The starting design is a minibinder of 65 residues, with three helices and a long run of aspartates after the first. The model finds no definite way to seat it on its target, a DUF6968 family protein (possibly a single domain of it) from an unclassified Luteimonas. All the structures and effects described here are predictions from a model, and none has been checked by experiment.

Target sequence: MDEDLPPIPDHDTPTIAERELVLREGEREQAVRVAFGTPRRDVPVADGGHDWRCPLRIVIGGDEIRRQGLGIDSWQALQVAFAIAREELATLAARPGAELRVLGVVLDPAHPELPHRPGPPWIP

Starting design: QISFEELLKIILKTAAKVYKYLYGDDDDDDDDDDDFWPIMVPSEVGFFILQYVLQRFFKSFFKKQ

Backbone model:
């Protein structure tokens, strides 16, 4: 269905939101930065139109990981990017002997969530 | 003109490709199959991918009526 489509673009867009965390593994501390880019409607689809992507960058110490959210609109692309970021941070927090702090609060690997999900009325 | 079983296979195959795009953007990681974790394993990202693929497919399917 999408075998003949061009590759999804991976170039950066301006950062619209970012957060810094601290990863501690024993005596070592590393800065972790999570940055979301402006969603762009540049993902080719079979009908000749375009869907949305939301760039996500995660920098750990100096190593950069690039991911992208995907959606039929910019809202869904952002949702997917947030979900990917949550999973990546949960993986870091689940490392043996690791602590990951966000805004001074240690993330619990059993409940890997970003404490500042804006606006959902059901956040405890 | 597609049977239900063929439809399900197309949806699952498409979801697997989308998953690779979101995580495996270099060539060396595109054969990293989890040992026993299919793309259908429930996760927040997995559910969003399936939702996106279903939305795309239903849009295309209704155009062919």

Each trial mutates the reference, meaning the best design so far, and is compared with it. Residues belong to the binder unless identified as the target's.

## Trial 1: L22Y/Y52V/R56K

L22Y alters the first helix, and Y52V/R56K the third. With the starting design unplaced, none of the old residues has a known partner. The variant is inferior by the score. It also lacks a reliable placement, so contacts cannot explain the difference, and the starting design remains the reference.

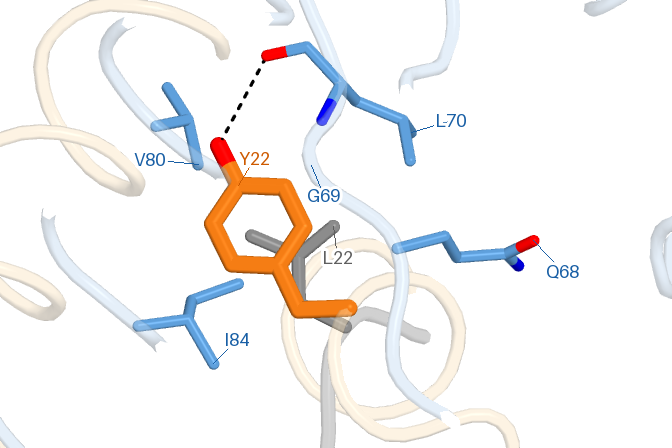
L22Y near target Q68, L70 and I84, with the old side chain in gray, the new one in orange and target residues in blue. Throughout, dashed lines are the polar contacts of just the one model drawn; the text follows the consensus of the predictions, so the two can differ.

## Trial 2: F48L

F48L replaces an aromatic ring in the third helix, as yet without assignable contacts, with a smaller aliphatic side chain. By the model, this design is more likely to bind, and it becomes the reference. It now has a defined placement, with L48 against target V80. Leucine probably fits this nonpolar helical surface more easily than the bulkier ring.

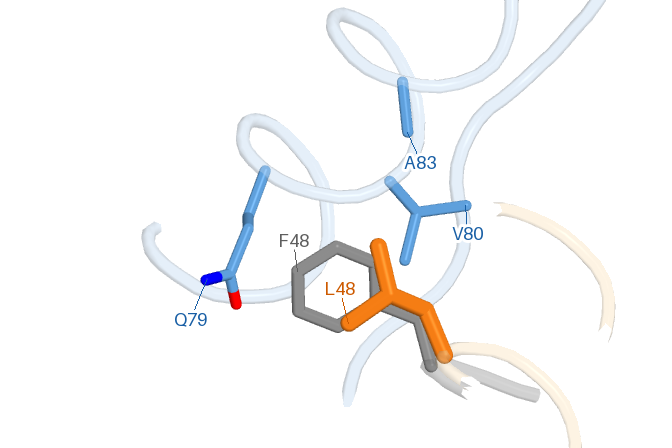
F48L beside target Q79, V80 and A83.

## Trial 3: L22S

L22, near the end of the first helix, lies against target L70 and I84. L22S substitutes a small, polar residue. The result is superior by the score and is carried forward.

S22 hydrogen-bonds to the backbone of target Q68 through both its own backbone and its hydroxyl. Neighboring Y21 leaves target L5 for Q68, L70 and the backbone of P9, while Y23 loses a hydrogen bond to target E87. Serine plausibly lets the binder approach the target strand closely enough to pair with its backbone, outweighing the lost hydrophobic contact.

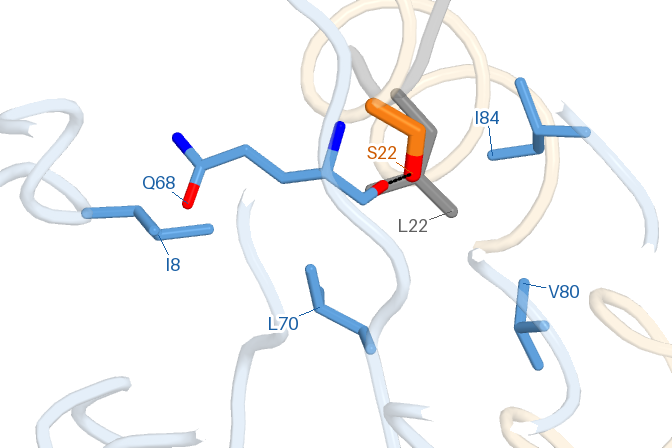
L22S with target Q68, L70 and I84.

## Trial 4: K17E/Y21F/Y52F/K59I

K17E/Y21F/Y52F/K59I removes two lysines and two tyrosine hydroxyls. K17 grazes target M1, and K59 sits near the like-charged target R41. Y21 touches target I8, P9, Q68 and L70, while Y52 covers target L70, G71 and I72 and hydrogen-bonds to target D51. The score is essentially unchanged, and the reference stays.

Both phenylalanines keep most of the packing, I59 reaches target I72, and E17 has no lasting partner. The hydroxyls may be dispensable, though gains and losses could also be canceling.

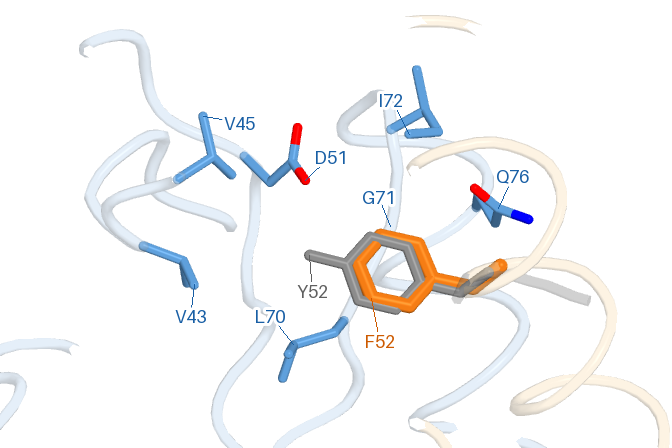
Y52F among target D51, L70, G71, I72 and Q76.

## Trial 5: S43T

S43, in the loop before the third helix, hydrogen-bonds to target E87, and S43T adds a methyl group to it. The model finds binding about as likely as before, so the mutation is not kept. T43 only brushes the glutamate, which suggests that the hydrogen bond contributes little.

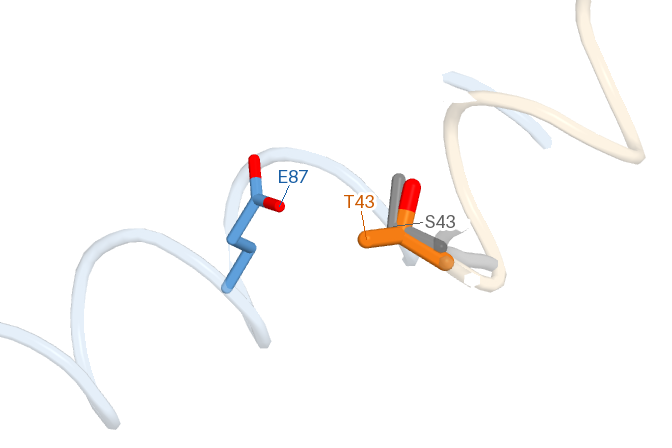
S43T next to target E87.

## Trial 6: V45T

V45T exchanges a methyl for a hydroxyl early in the third helix, where valine rests against target A83, I84 and E87 and makes a backbone hydrogen bond to that glutamate. This variant is less likely to bind, by the model, and is set aside. T45 adds a side-chain hydrogen bond to target E87, but the packing disappears, as does the bond from S43. In this setting, the polar gain apparently does not repay the lost nonpolar contact.

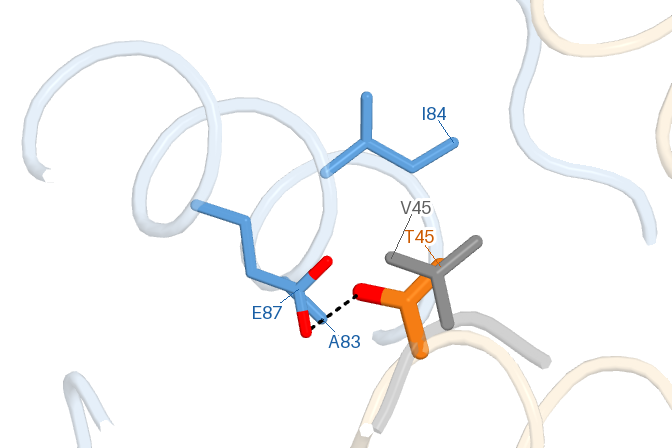
V45T against target A83, I84 and E87.

## Trial 7: K17M/Y21E/Y23K/Y52L

K17M/Y21E/Y23K/Y52L replaces three tyrosines and the lysine that skims target M1. Y21 lies across target I8, P9, Q68 and L70, Y23 against target R67 and I84, and Y52 over target D51 and L70 to I72. By the score the variant is far inferior, and the reference holds. The model can no longer place the binder reliably. Removing so much aromatic surface and introducing charges is a plausible cause, but no single mutation can be blamed.

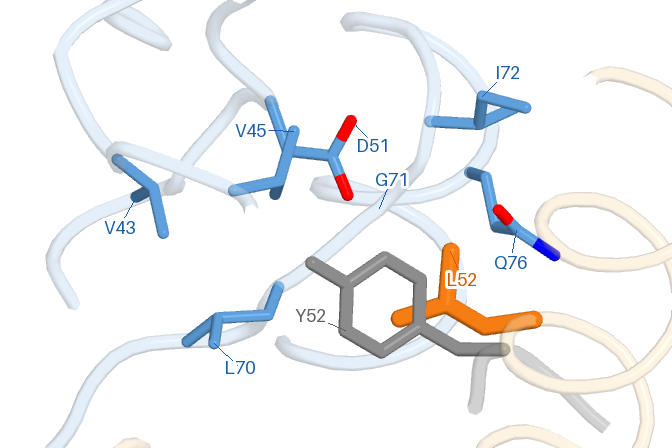
Y52L with target D51, L70, G71 and I72.

## Trial 8: Y21H/Y52W/R56W

Y21H/Y52W/R56W changes the two tyrosines that touch target L70, together with R56, which lies against target V45 and I72 and forms salt bridges with target D47 and D51. Binding becomes much less likely, by the model, and the variant is dropped. No dependable placement remains. Two tryptophans one helical turn apart may crowd the site, and neither supplies a positive charge for the aspartates.

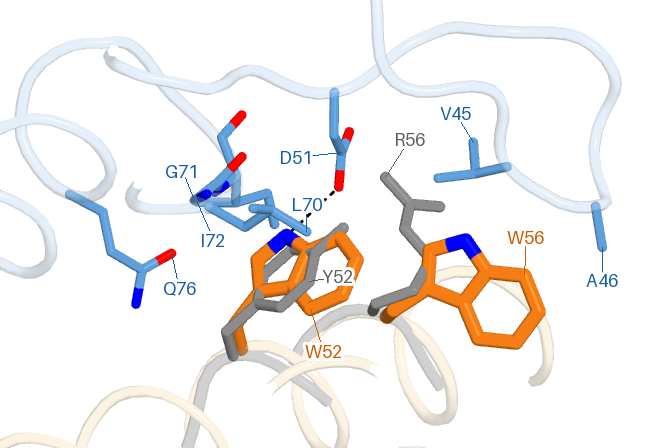
Y52W/R56W near target V45, D51, L70 and I72.

## Trial 9: Y21N/L48M/Y52H/R56H

Y21N/L48M/Y52H/R56H alters the same three positions, as well as the leucine touching target V80. Beforehand, Y21 contacts target P9 and Q68, and both Y52 and R56 engage target D51. The combination is inferior by the score and is not retained.

N21 turns toward target E3 and L5, and M48 touches target Q79 and V80. Both histidines hydrogen-bond to target D51, but the salt bridges of position 56 are gone. Losing that charge pairing may account for the decline, although the other mutations could contribute.

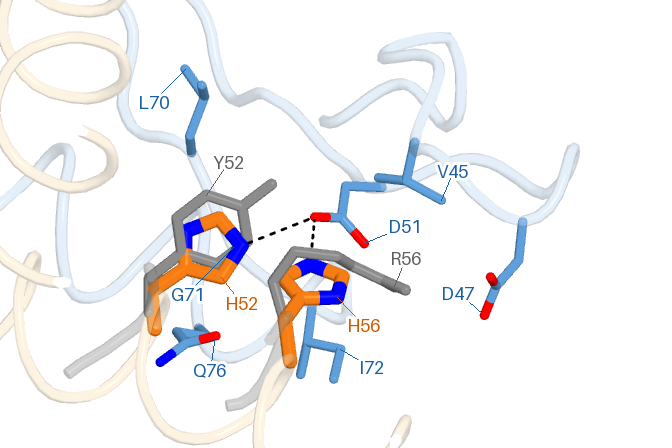
Y52H/R56H around target D47, D51, L70 and I72.

## Trial 10: Y21N/Q51N/S60D

Y21N/Q51N/S60D combines replacement of the tyrosine at target I8, P9, Q68 and L70 with two peripheral changes in the third helix. Q51 has only glancing contact with target Q76, and S60 with target D47. The model rates this design more likely to bind, making it the new reference.

N21 rests on target L5, hydrogen-bonds to the backbone of target E3 and L5, and makes a backbone hydrogen bond to target Q68. N51 and D60 remain marginal, and R56 loses its bridge to target D47 while keeping the one to D51. Asparagine's hold on the target's N-terminal segment is a plausible source of the gain, but it is not isolated here.

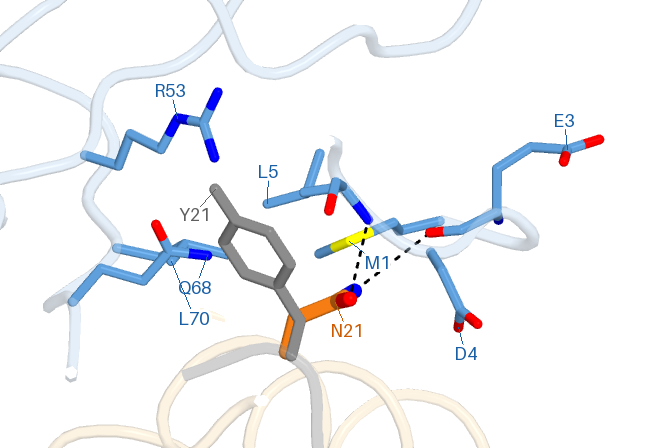
Y21N with target E3, L5, Q68 and L70.

## Trial 11: D26E/E44D/Y52L/R56W

D26E/E44D/Y52L/R56W includes one loop residue, D26, with no regular target partner. E44 touches target A83 and forms a salt bridge with target R86, while Y52 and R56 both engage target D51 and I72. The variant proves far inferior by the score and is discarded. Its placement is uncertain, perhaps because shortening E44 and removing R56 endanger the salt bridges at both ends of the helix while the ring between them is also lost.

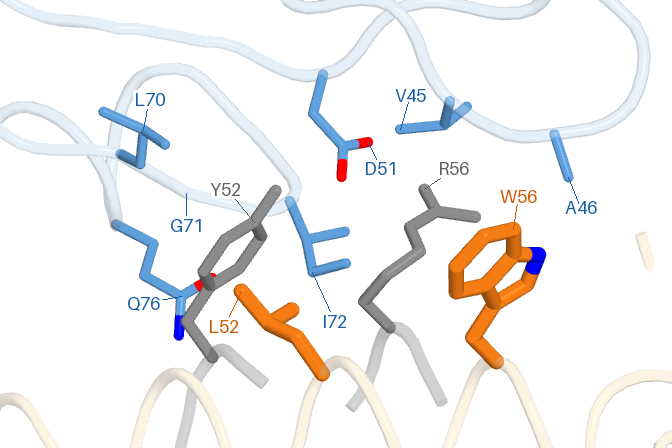
Y52L/R56W laid onto the earlier design's pose, near target V45, D51, L70 and I72.

## Trial 12: S22V

S22V puts a branched, nonpolar side chain in place of the serine bonded to the backbone of target Q68. By the model, the design is far less likely to bind, so serine stays. V22 touches target I84 and makes a backbone hydrogen bond to target R67, but the bonds to target Q68 vanish. As with leucine, hydrophobic contact seems a poor substitute for a small hydroxyl-bearing residue that pairs with the strand.

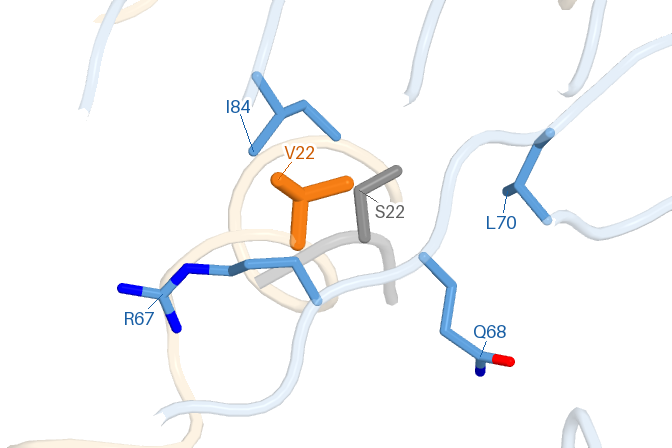
S22V beside target R67, Q68, L70 and I84.

## Trial 13: A16L/D25I/V45T/L50V

In A16L/D25I/V45T/L50V, only V45 starts with sustained target contacts, namely A83, I84 and E87. The set is superior by the score, and all four mutations enter the reference.

T45 hydrogen-bonds to target E87 and this time keeps contact with target I84. T14 gains contact with target M1, and L48 with target Q79, while L16, I25 and V50 stay clear of the target. Since V45T alone was unfavorable in an earlier reference, the gain may depend on its new context or on effects within the binder. The contacts do not settle which.

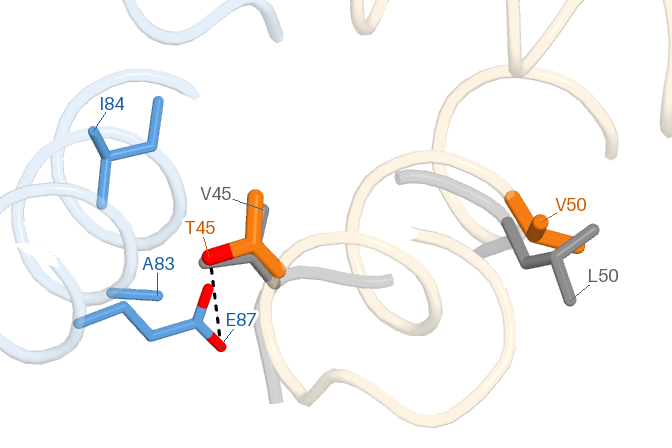
V45T/L50V, with target A83, I84 and E87 drawn.

## Trial 14: F62L

F62L changes a residue late in the third helix that has no persistent contact with the target. The score hardly moves, and the reference is unchanged. Leucine is equally uninvolved, as expected for a position outside the interface.

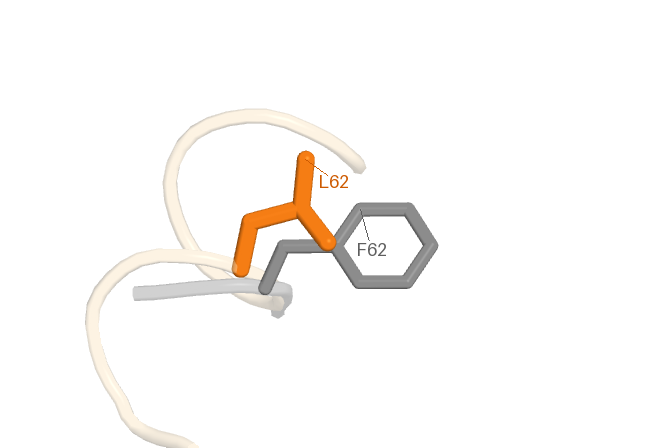
F62L, with no target residue close enough to be drawn.

## Trial 15: W37I/S43T/F47R/K59I

W37I/S43T/F47R/K59I acts around the margins. W37, in the second helix, and F47 have no stable target partners, while S43 lightly touches target E87 and K59 target I72. This variant is more likely to bind, by the model, and takes over as the reference.

I59 settles against target I72, whereas I37, T43 and R47 make no regular contact. E44 is no longer close to the like-charged target E87, though it loses a backbone hydrogen bond there, and T45 leaves target I84. Added packing and reduced repulsion may both help, but K59I also appeared in a neutral combination, and the credit cannot be apportioned.

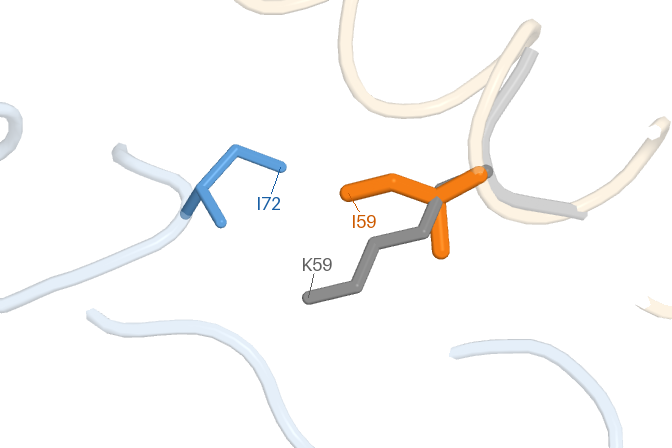
K59I next to target I72.

## Trial 16: T14I/S22A/E44K/L48I

T14I/S22A/E44K/L48I changes four interface residues. T14 touches target M1, S22 bonds to target Q68, E44 pairs with target R86, and L48 lies on target Q79 and V80. The result is far inferior by the score and is rejected. The binder loses its defined placement. Removing the serine hydroxyl and placing a lysine opposite an arginine are both likely liabilities, though their effects are not separated.

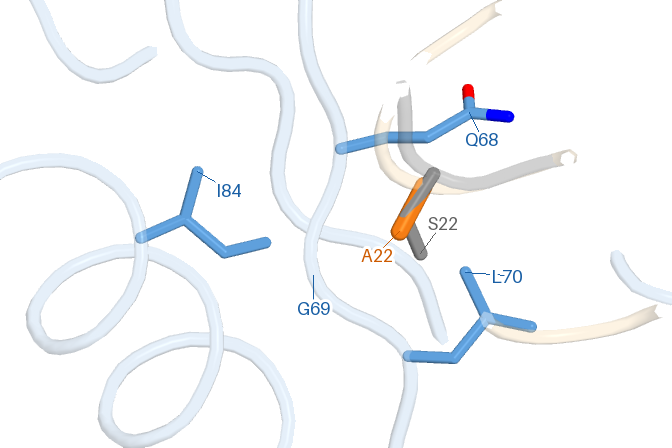
S22A with target Q68, G69, L70 and I84.

## Trial 17: N21W/Y23L/T45L/R56F

N21W/Y23L/T45L/R56F substitutes hydrophobic side chains for residues making polar contacts. N21 hydrogen-bonds to target P6 and Q68, Y23 to target R67 and E87, T45 to target A83 and E87, and R56 forms a salt bridge with target D51. The model makes binding much less likely, and the reference stands. With no trustworthy placement to inspect, the collective loss of polar partners is only a probable explanation.

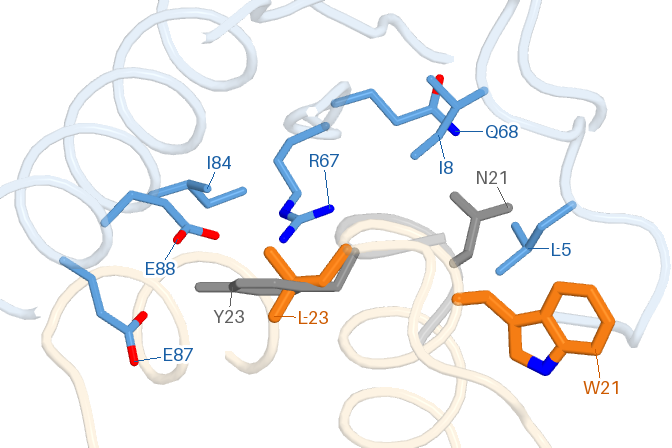
N21W/Y23L laid onto the earlier design's pose, among target L5, R67, Q68, I84 and E87.

## Trial 18: E44R/I49M/N51H/R56D

E44R/I49M/N51H/R56D reverses the charges that pair with target R86 and D51, and changes I49 and N51, which just reach target V80 and Q76, respectively. The score shows a far inferior design, which is not adopted. The model cannot seat it with confidence. In the reference arrangement, each salt bridge would become a meeting of like charges, which probably matters more than the two peripheral mutations.

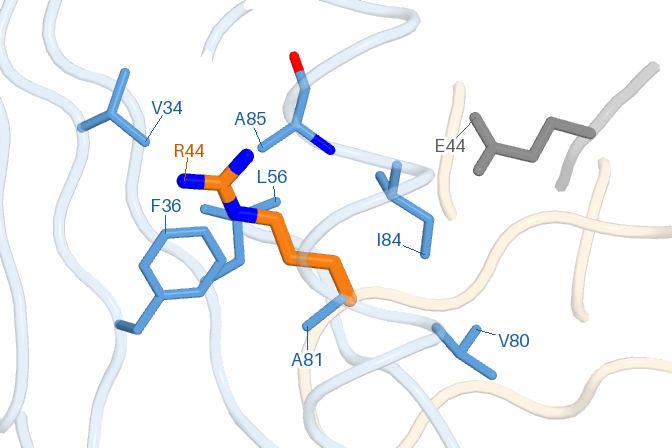
E44R laid onto the earlier design's pose, with target V80, A81, I84 and A85.

## Trial 19: N21L

N21 rests against target L5 and hydrogen-bonds to target Q68 and the backbone of target P6. N21L replaces its amide with a nonpolar group of similar size. The variant is less likely to bind, by the model, so asparagine is retained. L21 makes only faint contact with target I8 and Q68. It appears to give up the hydrogen bonds without gaining the broad packing that tyrosine or phenylalanine offered here.

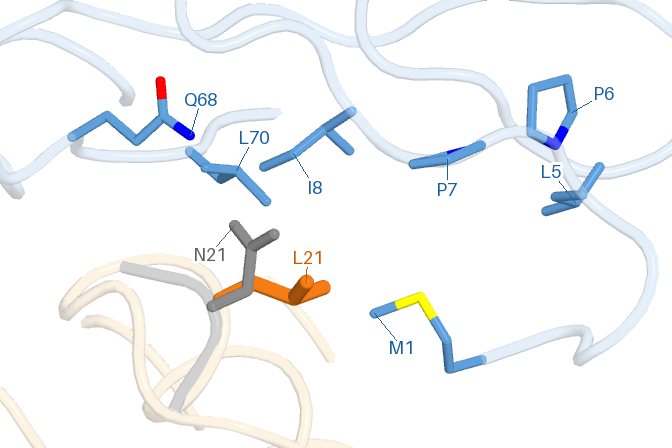
N21L near target L5, P6, I8 and Q68.

## What the target wants from a binder

The best design is that of trial 15, which combines the mutations of trials 2, 3, 10, 13 and 15. It is far superior to the starting design by the score, and its interface is predicted with confidence.

Final design: QISFEELLKIILKTALKVYKNSYGIDDDDDDDDDDFIPIMVPTETGRLIVNYVLQRFFIDFFKKQ

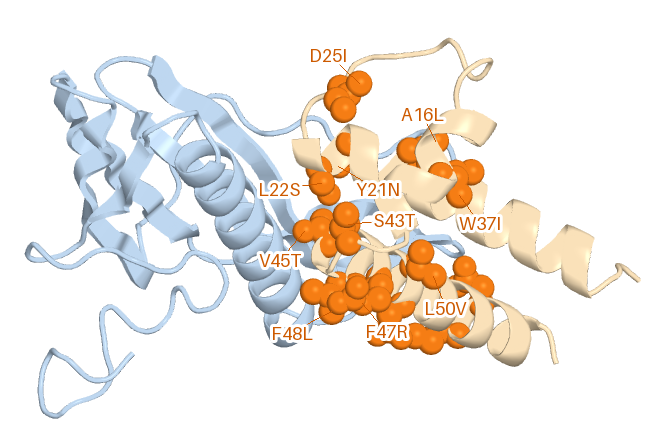
The whole final complex, with the target in pale blue, the binder in pale orange and side chains that differ from the start as orange spheres.

The predictions favor an interface carried by the first and third helices. In the first, the clearest preference is for serine at position 22, paired with the backbone of target Q68, over leucine or valine. Asparagine at 21 is preferred to leucine and links that strand to the target's N-terminal segment, where T14, K17 and V18 add packing. Y23 spans target R67, I84 and E87.

In the third helix, the model favors leucine over phenylalanine at 48, against target V80. It also appears to favor an acid at 44 for target R86, a tyrosine or phenylalanine ring at 52 over target L70 to I72, and arginine at 56 for target D51, although these positions change only in combinations. Q55 and I59 extend the contact with target I72, and the value of threonine at 45 seems to depend on context.

The changes to avoid, on these predictions, are aliphatic replacements for the hydrogen-bonding residues at 21 and 22, charge reversals at 44 and 56, and combinations that disturb both the ring at 52 and the arginine at 56.